# Designing a nanobody against spectrin alpha

The target is spectrin alpha, non-erythrocytic 1.

Target sequence: MDTAGVKVLETAEDIQERRQQVLDRYRRFKELSIMRRQKLEDSHRFQSFRRDADELEKWILEKLQIASDENYKDPSNLQGKLQKHQAFEAEVQANSRDIVNLKETGNLMITEQHFASETIRSRLDELQRLWDLLLQKTKEKGLRLLQAQKLVQYLRECEDRRTRLNDSYQ

Starting nanobody binder, numbered sequentially along its chain: EVQLVESGGGLVQAGGSLRLSCAASGSSISDNSLRWYRQAPGKQRELVASINGDDDIDYVDSVKGRFTISRDNAENTLYLQMNSLKPEDTAVYYCWDLQGRGNPQVYWGQGTQVTVSS

Here is the predicted structure of the unmutated complex.
Amino acid sequence: MDTAGVKVLETAEDIQERRQQVLDRYRRFKELSIMRRQKLEDSHRFQSFRRDADELEKWILEKLQIASDENYKDPSNLQGKLQKHQAFEAEVQANSRDIVNLKETGNLMITEQHFASETIRSRLDELQRLWDLLLQKTKEKGLRLLQAQKLVQYLRECEDRRTRLNDSYQ
Amino acid sequence: EVQLVESGGGLVQAGGSLRLSCAASGSSISDNSLRWYRQAPGKQRELVASINGDDDIDYVDSVKGRFTISRDNAENTLYLQMNSLKPEDTAVYYCWDLQGRGNPQVYWGQGTQVTVSS
């Protein structure tokens, strides 16, 4: 019957074994697909973090150049320079949330043991140091502008007194 | 006073190599975050390579595999080994130093010209 040179129909056991092999391969494929998706999502989160960190750093470095400029050494238009600096201070303070948001994102990824956690930690430390320097230079420039304005006022008062004294002798 | 002085720039043919040096004085570079930037004519200054206090190194994609950043704490000098140079690498190269924690300060070098001819 099954052995007489006729193609043998598959037994119920053969069909179940082949079916189980197909199901096992399908389960393995689904498992690998889930793992690949998770790796892609983690890589995307890291690239998004890097882009945001680079943009924030570019902004900080641009503002650091402005904050480090010694325009208070030229006494012309000190009132205008002071007004521009007060607006600059407000701009820096208004953007403080950007570094807070980036730190929250990066720290969450570190807590989740993201594959780039050491790089994220180091990047956040650098950004925090640059941010602190920006705040320091911004405050220092404001004080220097006020000091320069007061010095110019003092010198004008001294010149006025010297002129009045000379007129009294003559 | 901290000073950074770059050297090692010059004219080189495409495919050639240069080694840039940035000698620091007035402060130690150990534990600092150190970088090389470059600025081509008419373009904004861009990051090329970085090495931090933990010796973590990063490169911009366009130079990976061709450039190597390193430092020598005993000589207080930052290096950039540039291999397989291309005309698009032509720029003024600047070293950059972010001092360690506590009271951080940023210093720039004066730059060294690198010109890569076809």
């Amino acid at each position: 019957m099954d052995t007489a040179g006729v193609k043998v129909l598959e037994t119920a056991e053969d069909i179940q074994e082949r079916r189980q092999q197909v199901l096992d391969r399908y389960r393995r494929f689904k498992e690998l697909s889930i793992m690949r998706r998770q790796k892609l999502e983690d890589s995307h989160r890291f690239q998004s973090f890097r882009r945001d960190a680079d943009e924030l750093e570019k902004w900080i470095l641009e503002k650091l150049q402005i904050a480090s400029d010694e325009n208070y050494k030229d006494p012309s238009n000190l009132q205008g320079k002071l007004q521009k600096h007060q607006a600059f201070e407000a701009e820096v303070q208004a953007n403080s949330r950007d570094i807070v948001n980036l730190k929250e994102t990066g720290n969450l990824m570190i807590t989740e043991q993201h594959f780039a956690s050491e790089t994220i930690r180091s990047r956040l430390d650098e950004l925090q140091r640059l941010w602190d320097l920006l705040l320091q230079k911004t405050k220092e420039k404001g004080l220097r502008l006020l000091q320069a304005q007061k010095l110019v006022q003092y010198l004008r008062e001294c010149e006025d007194r010297r002129t009045r004294l000379n007129d009294s002798y003559q | 006073e901290v000073q950074l002085v770059e050297s090692g720039g010059g004219l080189v043919q495409a495919g050639g190599s240069l080694r840039l040096s940035c000698a620091a004085s007035g402060s130690s570079i150990s534990d600092n975050s150190l970088r090389w930037y470059r600025q081509a004519p008419g373009k904004q200054r861009e990051l090329v390579a970085s090495i931090n206090g933990d010796d973590d190194i990063d490169y911009v994609d366009s130079v990976k595999g061709r450039f190597t950043i390193s430092r020598d704490n005993a000589e207080n000098t930052l290096y950039l080994q540039m291999n397989s140079l291309k005309p698009e690498d032509t720029a003024v190269y600047y070293c950059w130093d972010l001092q360690g924690r506590g009271n951080p300060q940023v210093y720039w070098g004066q730059g060294t010209q690198v010109t890569v001819s076809s």

None of these binders has been made or tested, so all structures and binding effects are predictions.

## Round 1: G100L

The starting binder is the first template, the best design so far. Its G100, in the CDR3 loop, only grazes target R129. Is G100L worth pursuing for binding?

Result: No, it is predicted to bind worse, with no reliable pose on the target. The loop may need glycine's flexibility or small size. The template stays.

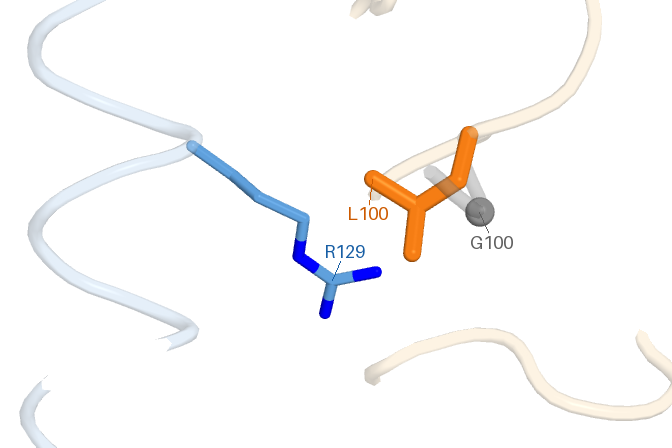
G100L beside target R129, with old side chains gray, new ones orange and target residues blue in all close-ups. These views use one predicted model apiece and draw its polar contacts as dashes; some don't hold up in repeat predictions, and the text doesn't count them.

## Round 2: R35K and P104L

Binder R35, in CDR1, forms salt bridges with target E57 and E126, close to the like-charged R123. P104, in CDR3, rests against target R129. Would R35K with P104L hurt binding?

Result: Yes, it is predicted to hurt badly, leaving no dependable pose. Lysine may not span both glutamates, or the loop may miss proline's rigidity.

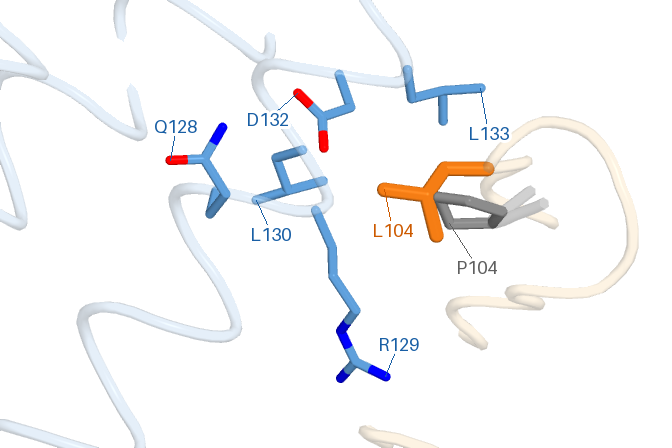
P104L near target R129, L130 and L133.

## Round 3: D58T

Binder D58, in CDR2, has no lasting contact with the target. Tighter or looser binding after D58T?

Result: Much looser, by prediction, with no convincing pose. The template's contacts do not explain this loss.

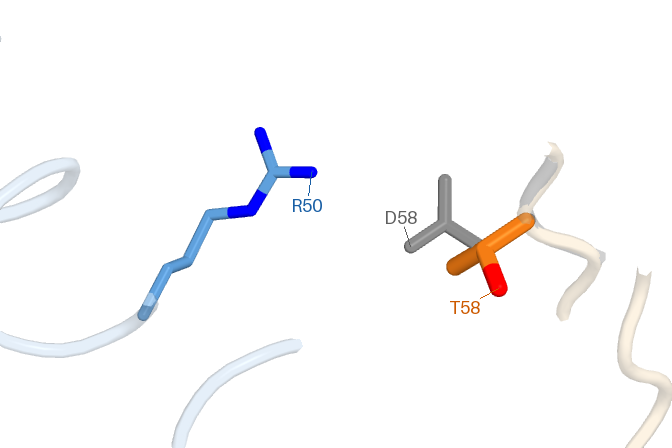
D58T near target R50.

## Round 4: Q99L, R101S and P104V

In CDR3, Q99 makes a backbone hydrogen bond to target R129, and P104 lies against that arginine. So does R101, despite its like charge, while forming a salt bridge with target D125. Is combining Q99L, R101S and P104V worthwhile?

Result: No, predicted binding is far worse and the pose is uncertain. Together, the mutations may disturb the loop's fit around R129.

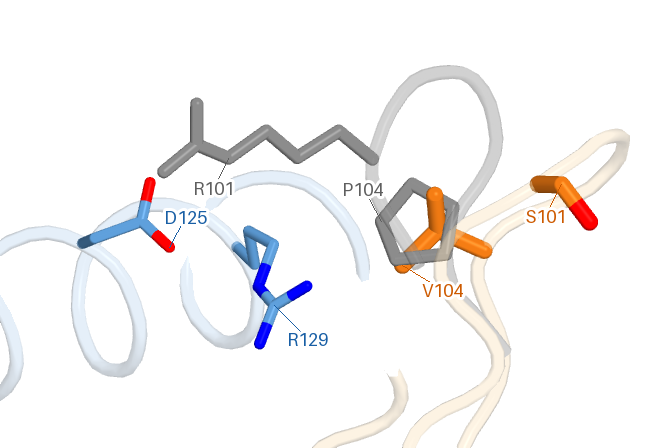
P104V and R101S near target D125 and R129.

## Round 5: R35N and D58A

Binder R35 pairs with target E57 and E126, while D58 has no regular partner. Would R35N with D58A weaken the hold?

Result: Yes, a large loss is predicted, and no clear pose emerges. Neutral asparagine cannot form salt bridges, but changing D58 alone has already proved costly, so either mutation could be responsible.

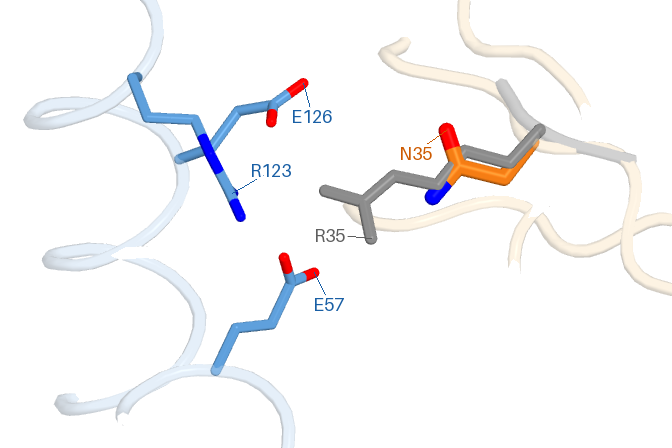
R35N near target E57, R123 and E126.

## Round 6: N52S, D56V and Q105D

In CDR2, N52 hydrogen-bonds to target S122 and D56 has no steady contact. In CDR3, Q105 brushes target L133, Q136 and K137. Tighter or looser after N52S, D56V and Q105D?

Result: Tighter, in the prediction, and all three enter the template. S52 keeps the hydrogen bond, V56 packs against target T119, and D105 forms a salt bridge with K137. Elsewhere, binder L98 reaches target E126 and R101 loses its bridge to D125. Binder D58 now pairs with target R50, a possible clue to its earlier sensitivity.

Valine may suit a surface near the acidic target E118 better than aspartate does, while D105 complements a positive charge. No single mutation can take the credit.

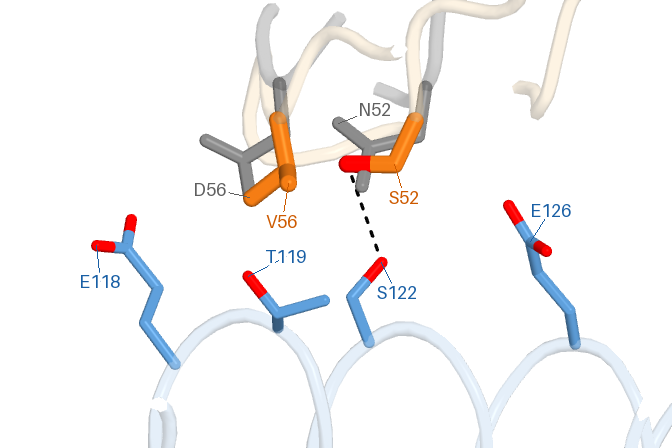
N52S and D56V near target E118, T119, S122 and E126.

## Round 7: S33A and L98F

Binder S33, in CDR1, now hydrogen-bonds to target E126 and R129 and packs against E126. L98, in CDR3, touches target E126, R129 and L130. Is S33A with L98F worth pursuing?

Result: Yes, it is predicted to bind better, and both mutations carry forward. A33 gives up the hydrogen bonds but still rests on E126. F98 covers R129, L130 and L133, and its broad ring plausibly suits these leucines and the arginine's long side chain.

Further away, binder Q44 hydrogen-bonds to target K58, while target R50 gains a backbone hydrogen bond from binder Y59 and a salt bridge with D61. The gain may therefore reflect a wider settling of the interface.

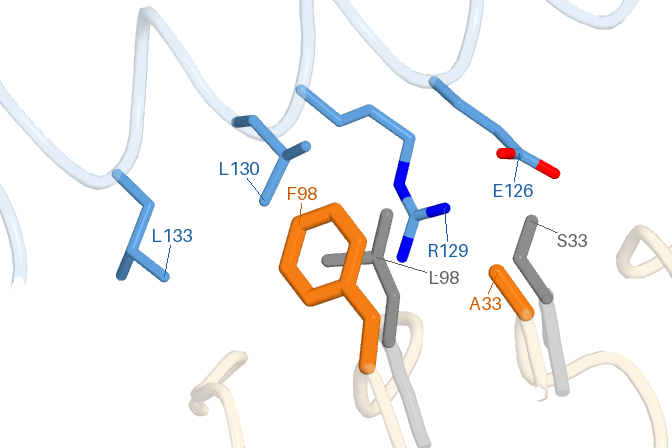
L98F and S33A near target E126, R129, L130 and L133.

## Round 8: R35Q and F98Y

Binder R35 still bridges target E57 and E126, and F98 lies on R129, L130 and L133. Would R35Q with F98Y hurt?

Result: Yes, predicted binding falls sharply, with no trustworthy pose. Glutamine removes the charge, and tyrosine may push a polar hydroxyl against leucines.

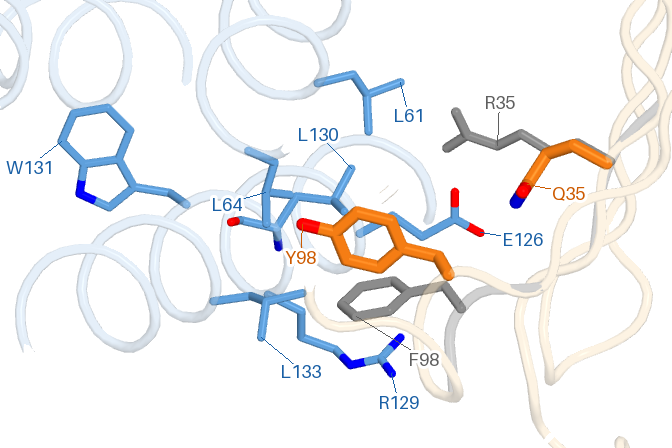
F98Y and R35Q near target E126, R129, L130 and L133.

## Round 9: A33S, V56D and F98L

Binder A33 touches target E126, V56 now rests on E118 and S122, and F98 covers R129, L130 and L133. Tighter or looser after A33S, V56D and F98L?

Result: Far looser, as modelled, with no settled pose. All three restore starting residues, so S52 and D105 appear insufficient to sustain the gains by themselves.

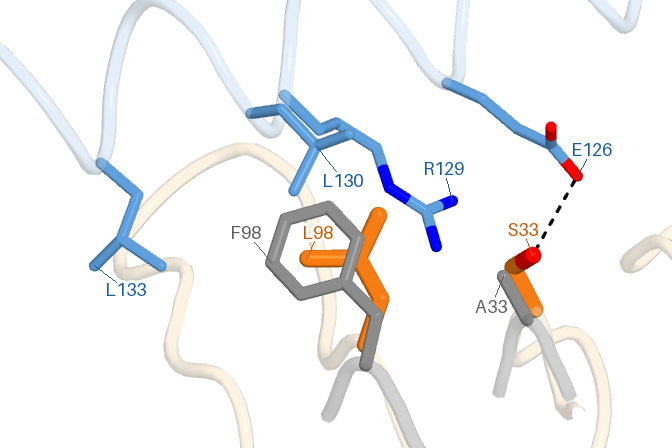
F98L and A33S near target E126, R129, L130 and L133.

## Round 10: S52Y, D105W and V106M

Binder S52 hydrogen-bonds to target S122, D105 pairs with K137, and V106, in CDR3, now touches L64. Is the S52Y, D105W and V106M variant worth pursuing?

Result: No, it is expected to bind far worse and has no credible pose. Three larger side chains may crowd the interface, and tryptophan cannot keep the salt bridge.

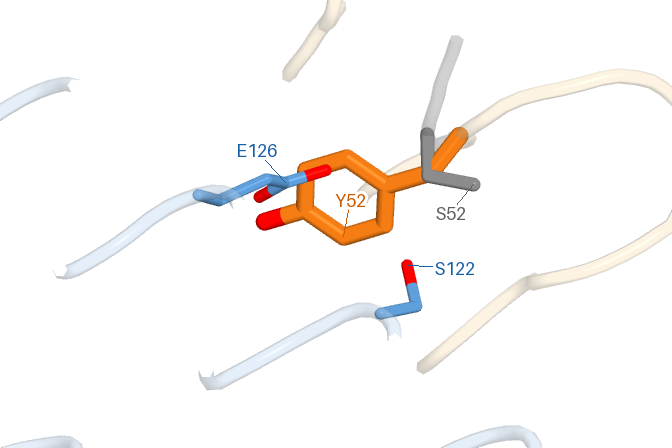
S52Y near target S122 and E126.

## Round 11: G100L

Binder G100 still only skims target R129. Would G100L hurt binding in the current template?

Result: Yes, it is predicted to hurt greatly, again without a reliable pose. Two losses in different templates suggest that the loop's shape matters even where direct contact is slight.

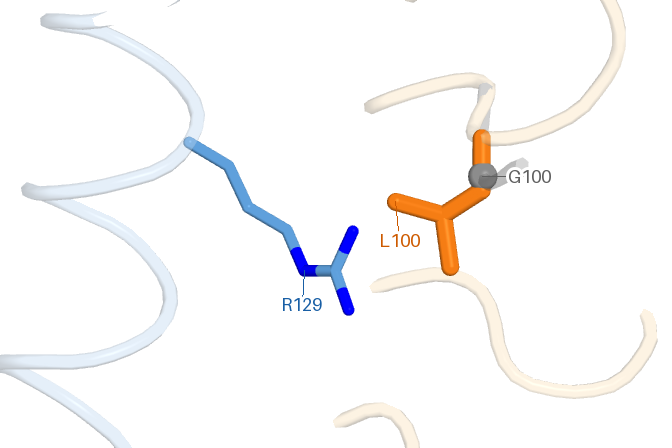
G100L beside target R129.

## Round 12: A33W and V56D

Binder A33 sits against target E126, and V56 against E118 and S122. Tighter or looser after A33W and V56D?

Result: Much looser is the prediction, and the pose is unresolved. Tryptophan may not fit in alanine's space, and aspartate may repel E118.

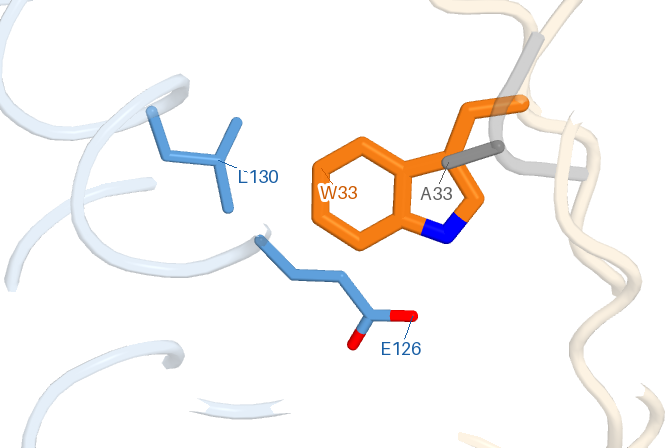
A33W near target E126 and L130.

## Round 13: V56H and N103G

Binder V56 contacts target E118 and S122, while N103, in CDR3, has only a glancing contact with Q136. Is V56H with N103G worthwhile?

Result: No, computed binding is far worse, with no firm pose. Histidine may fit less well than compact valine, or glycine may loosen the loop.

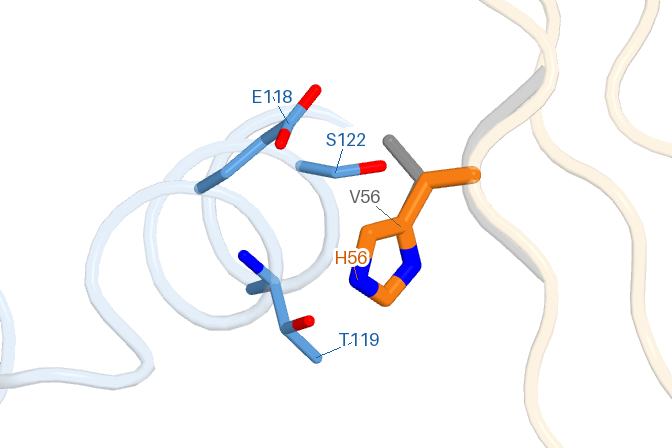
V56H near target E118, T119 and S122.

## Round 14: R35Y and S52N

Binder R35 links target E57 and E126, and S52 hydrogen-bonds to S122. Would R35Y with S52N hurt?

Result: Yes, a steep drop is predicted, with no dependable pose. Asparagine makes that same hydrogen bond in the starting binder, so the lost salt bridges are the likelier, though unproven, cause.

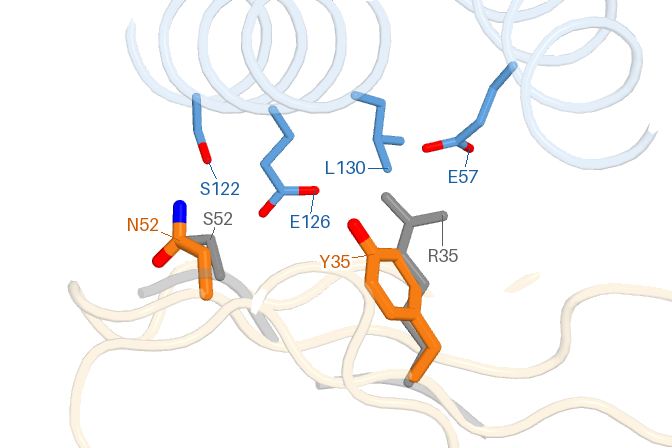
R35Y and S52N near target E57, S122 and E126.

## Round 15: R35N, W96S and F98R

Binder R35 pairs with target E57 and E126. In CDR3, W96 touches target L130, and F98 touches R129, L130 and L133. Tighter or looser after R35N, W96S and F98R?

Result: Far looser, by prediction, and no clear pose remains. Losing the salt bridges and two aromatic rings, while adding positive charge near R129, offers several possible causes.

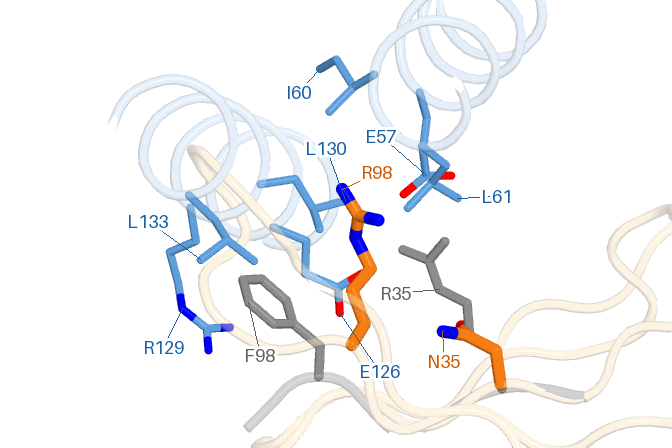
F98R and R35N near target E57, E126, R129 and L130.

## Round 16: R35T, W96I and G100S

Binder R35 bridges target E57 and E126, W96 leans on L130, and G100 grazes R129. Is combining R35T, W96I and G100S worth pursuing?

Result: No, it is predicted to bind far worse, with its placement uncertain. Isoleucine stays hydrophobic, but the changes at 35 and 100 obscure whether it suits position 96.

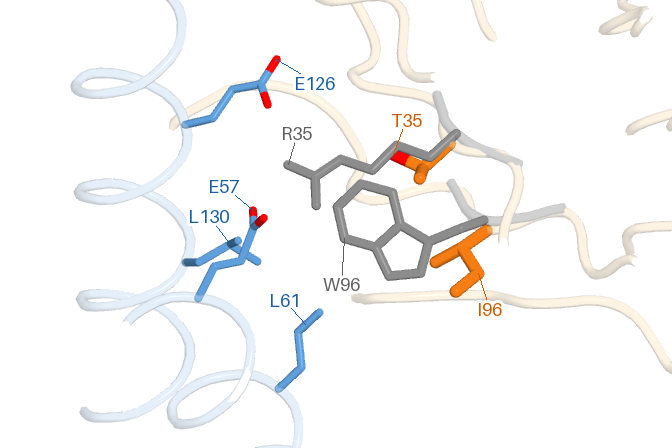
R35T and W96I near target E57, L61, E126 and L130.

## Round 17: R35E

Binder R35 sits between target E57 and E126, with R123 nearby. Would R35E alone hurt binding?

Result: Yes, it is predicted to hurt severely, leaving no convincing pose. Any attraction to R123 is probably outweighed by placing a negative charge between two glutamates. This mutation isolates the importance of position 35.

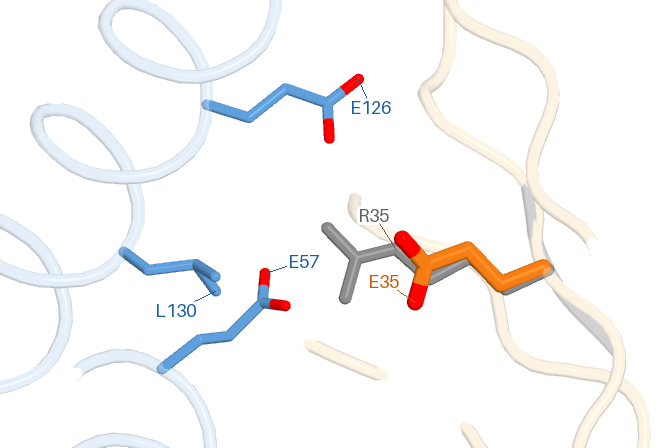
R35E near target E57, E126 and L130.

## Round 18: W96F

Binder W96 packs against target L130. Tighter or looser after W96F?

Result: Tighter, as modelled, and this becomes the template. F96 contacts target L61 instead. In the framework, binder W108 also reaches L61 and Q44 packs against target K58, while S52 in CDR2 loses its hydrogen bond to S122. The smaller ring may let the binder settle closer to the helix carrying K58 and L61.

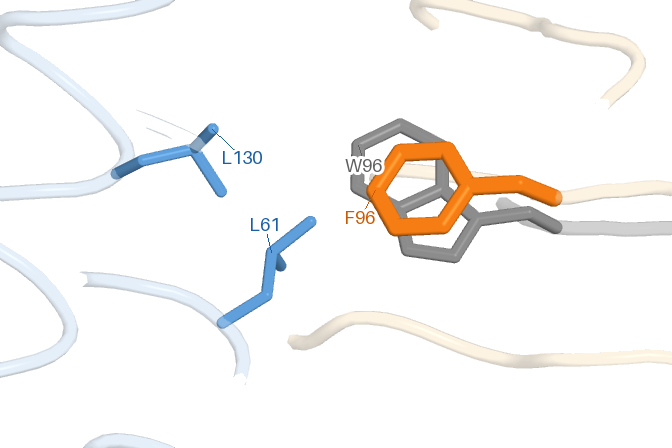
W96F near target L61 and L130.

## What the predictions favor

The best design carries S33A, N52S, D56V, W96F, L98F and Q105D. It has a confidently modelled interface and is predicted to bind far better than the starting nanobody.

Final sequence: EVQLVESGGGLVQAGGSLRLSCAASGSSISDNALRWYRQAPGKQRELVASISGDDVIDYVDSVKGRFTISRDNAENTLYLQMNSLKPEDTAVYYCFDFQGRGNPDVYWGQGTQVTVSS

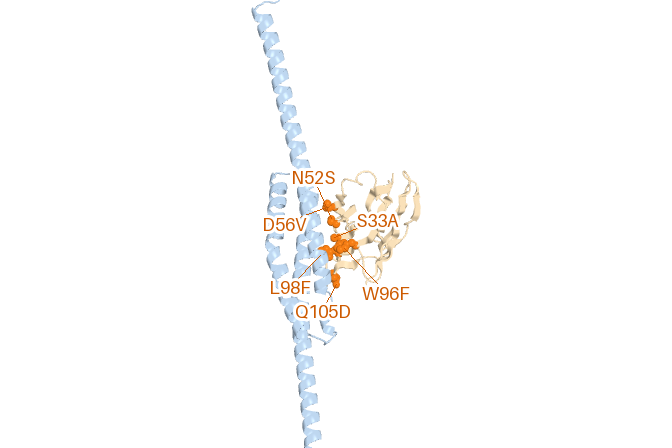
The final complex, with the target pale blue, the binder pale orange and the mutated side chains as orange spheres.

The predictions favor a binder that matches the charges along the target's helices. Binder R35 bridges target E57 and E126, and every variant replacing it fares far worse, though only R35E is tried alone. Binder D58 and D61 pair with target R50, and D105 with K137. Hydrogen bonds from binder Q44, Y59 and D61 reach target K58, R50 and Q47, respectively.

Among these charges, the favored side chains are nonpolar and well fitted. Binder F96 and W108 cover target L61, F98 lies on R129 and L130, and V106 meets L64. Compact A33 rests on target E126, and V56 on E118 and S122.

The clearest changes to avoid are glutamate at 35, threonine at 58 and leucine at 100, each predicted to weaken binding by itself. Combined mutations also caution, less conclusively, against bulk at 33 or 52, negative charge at 56 and polar groups at 98.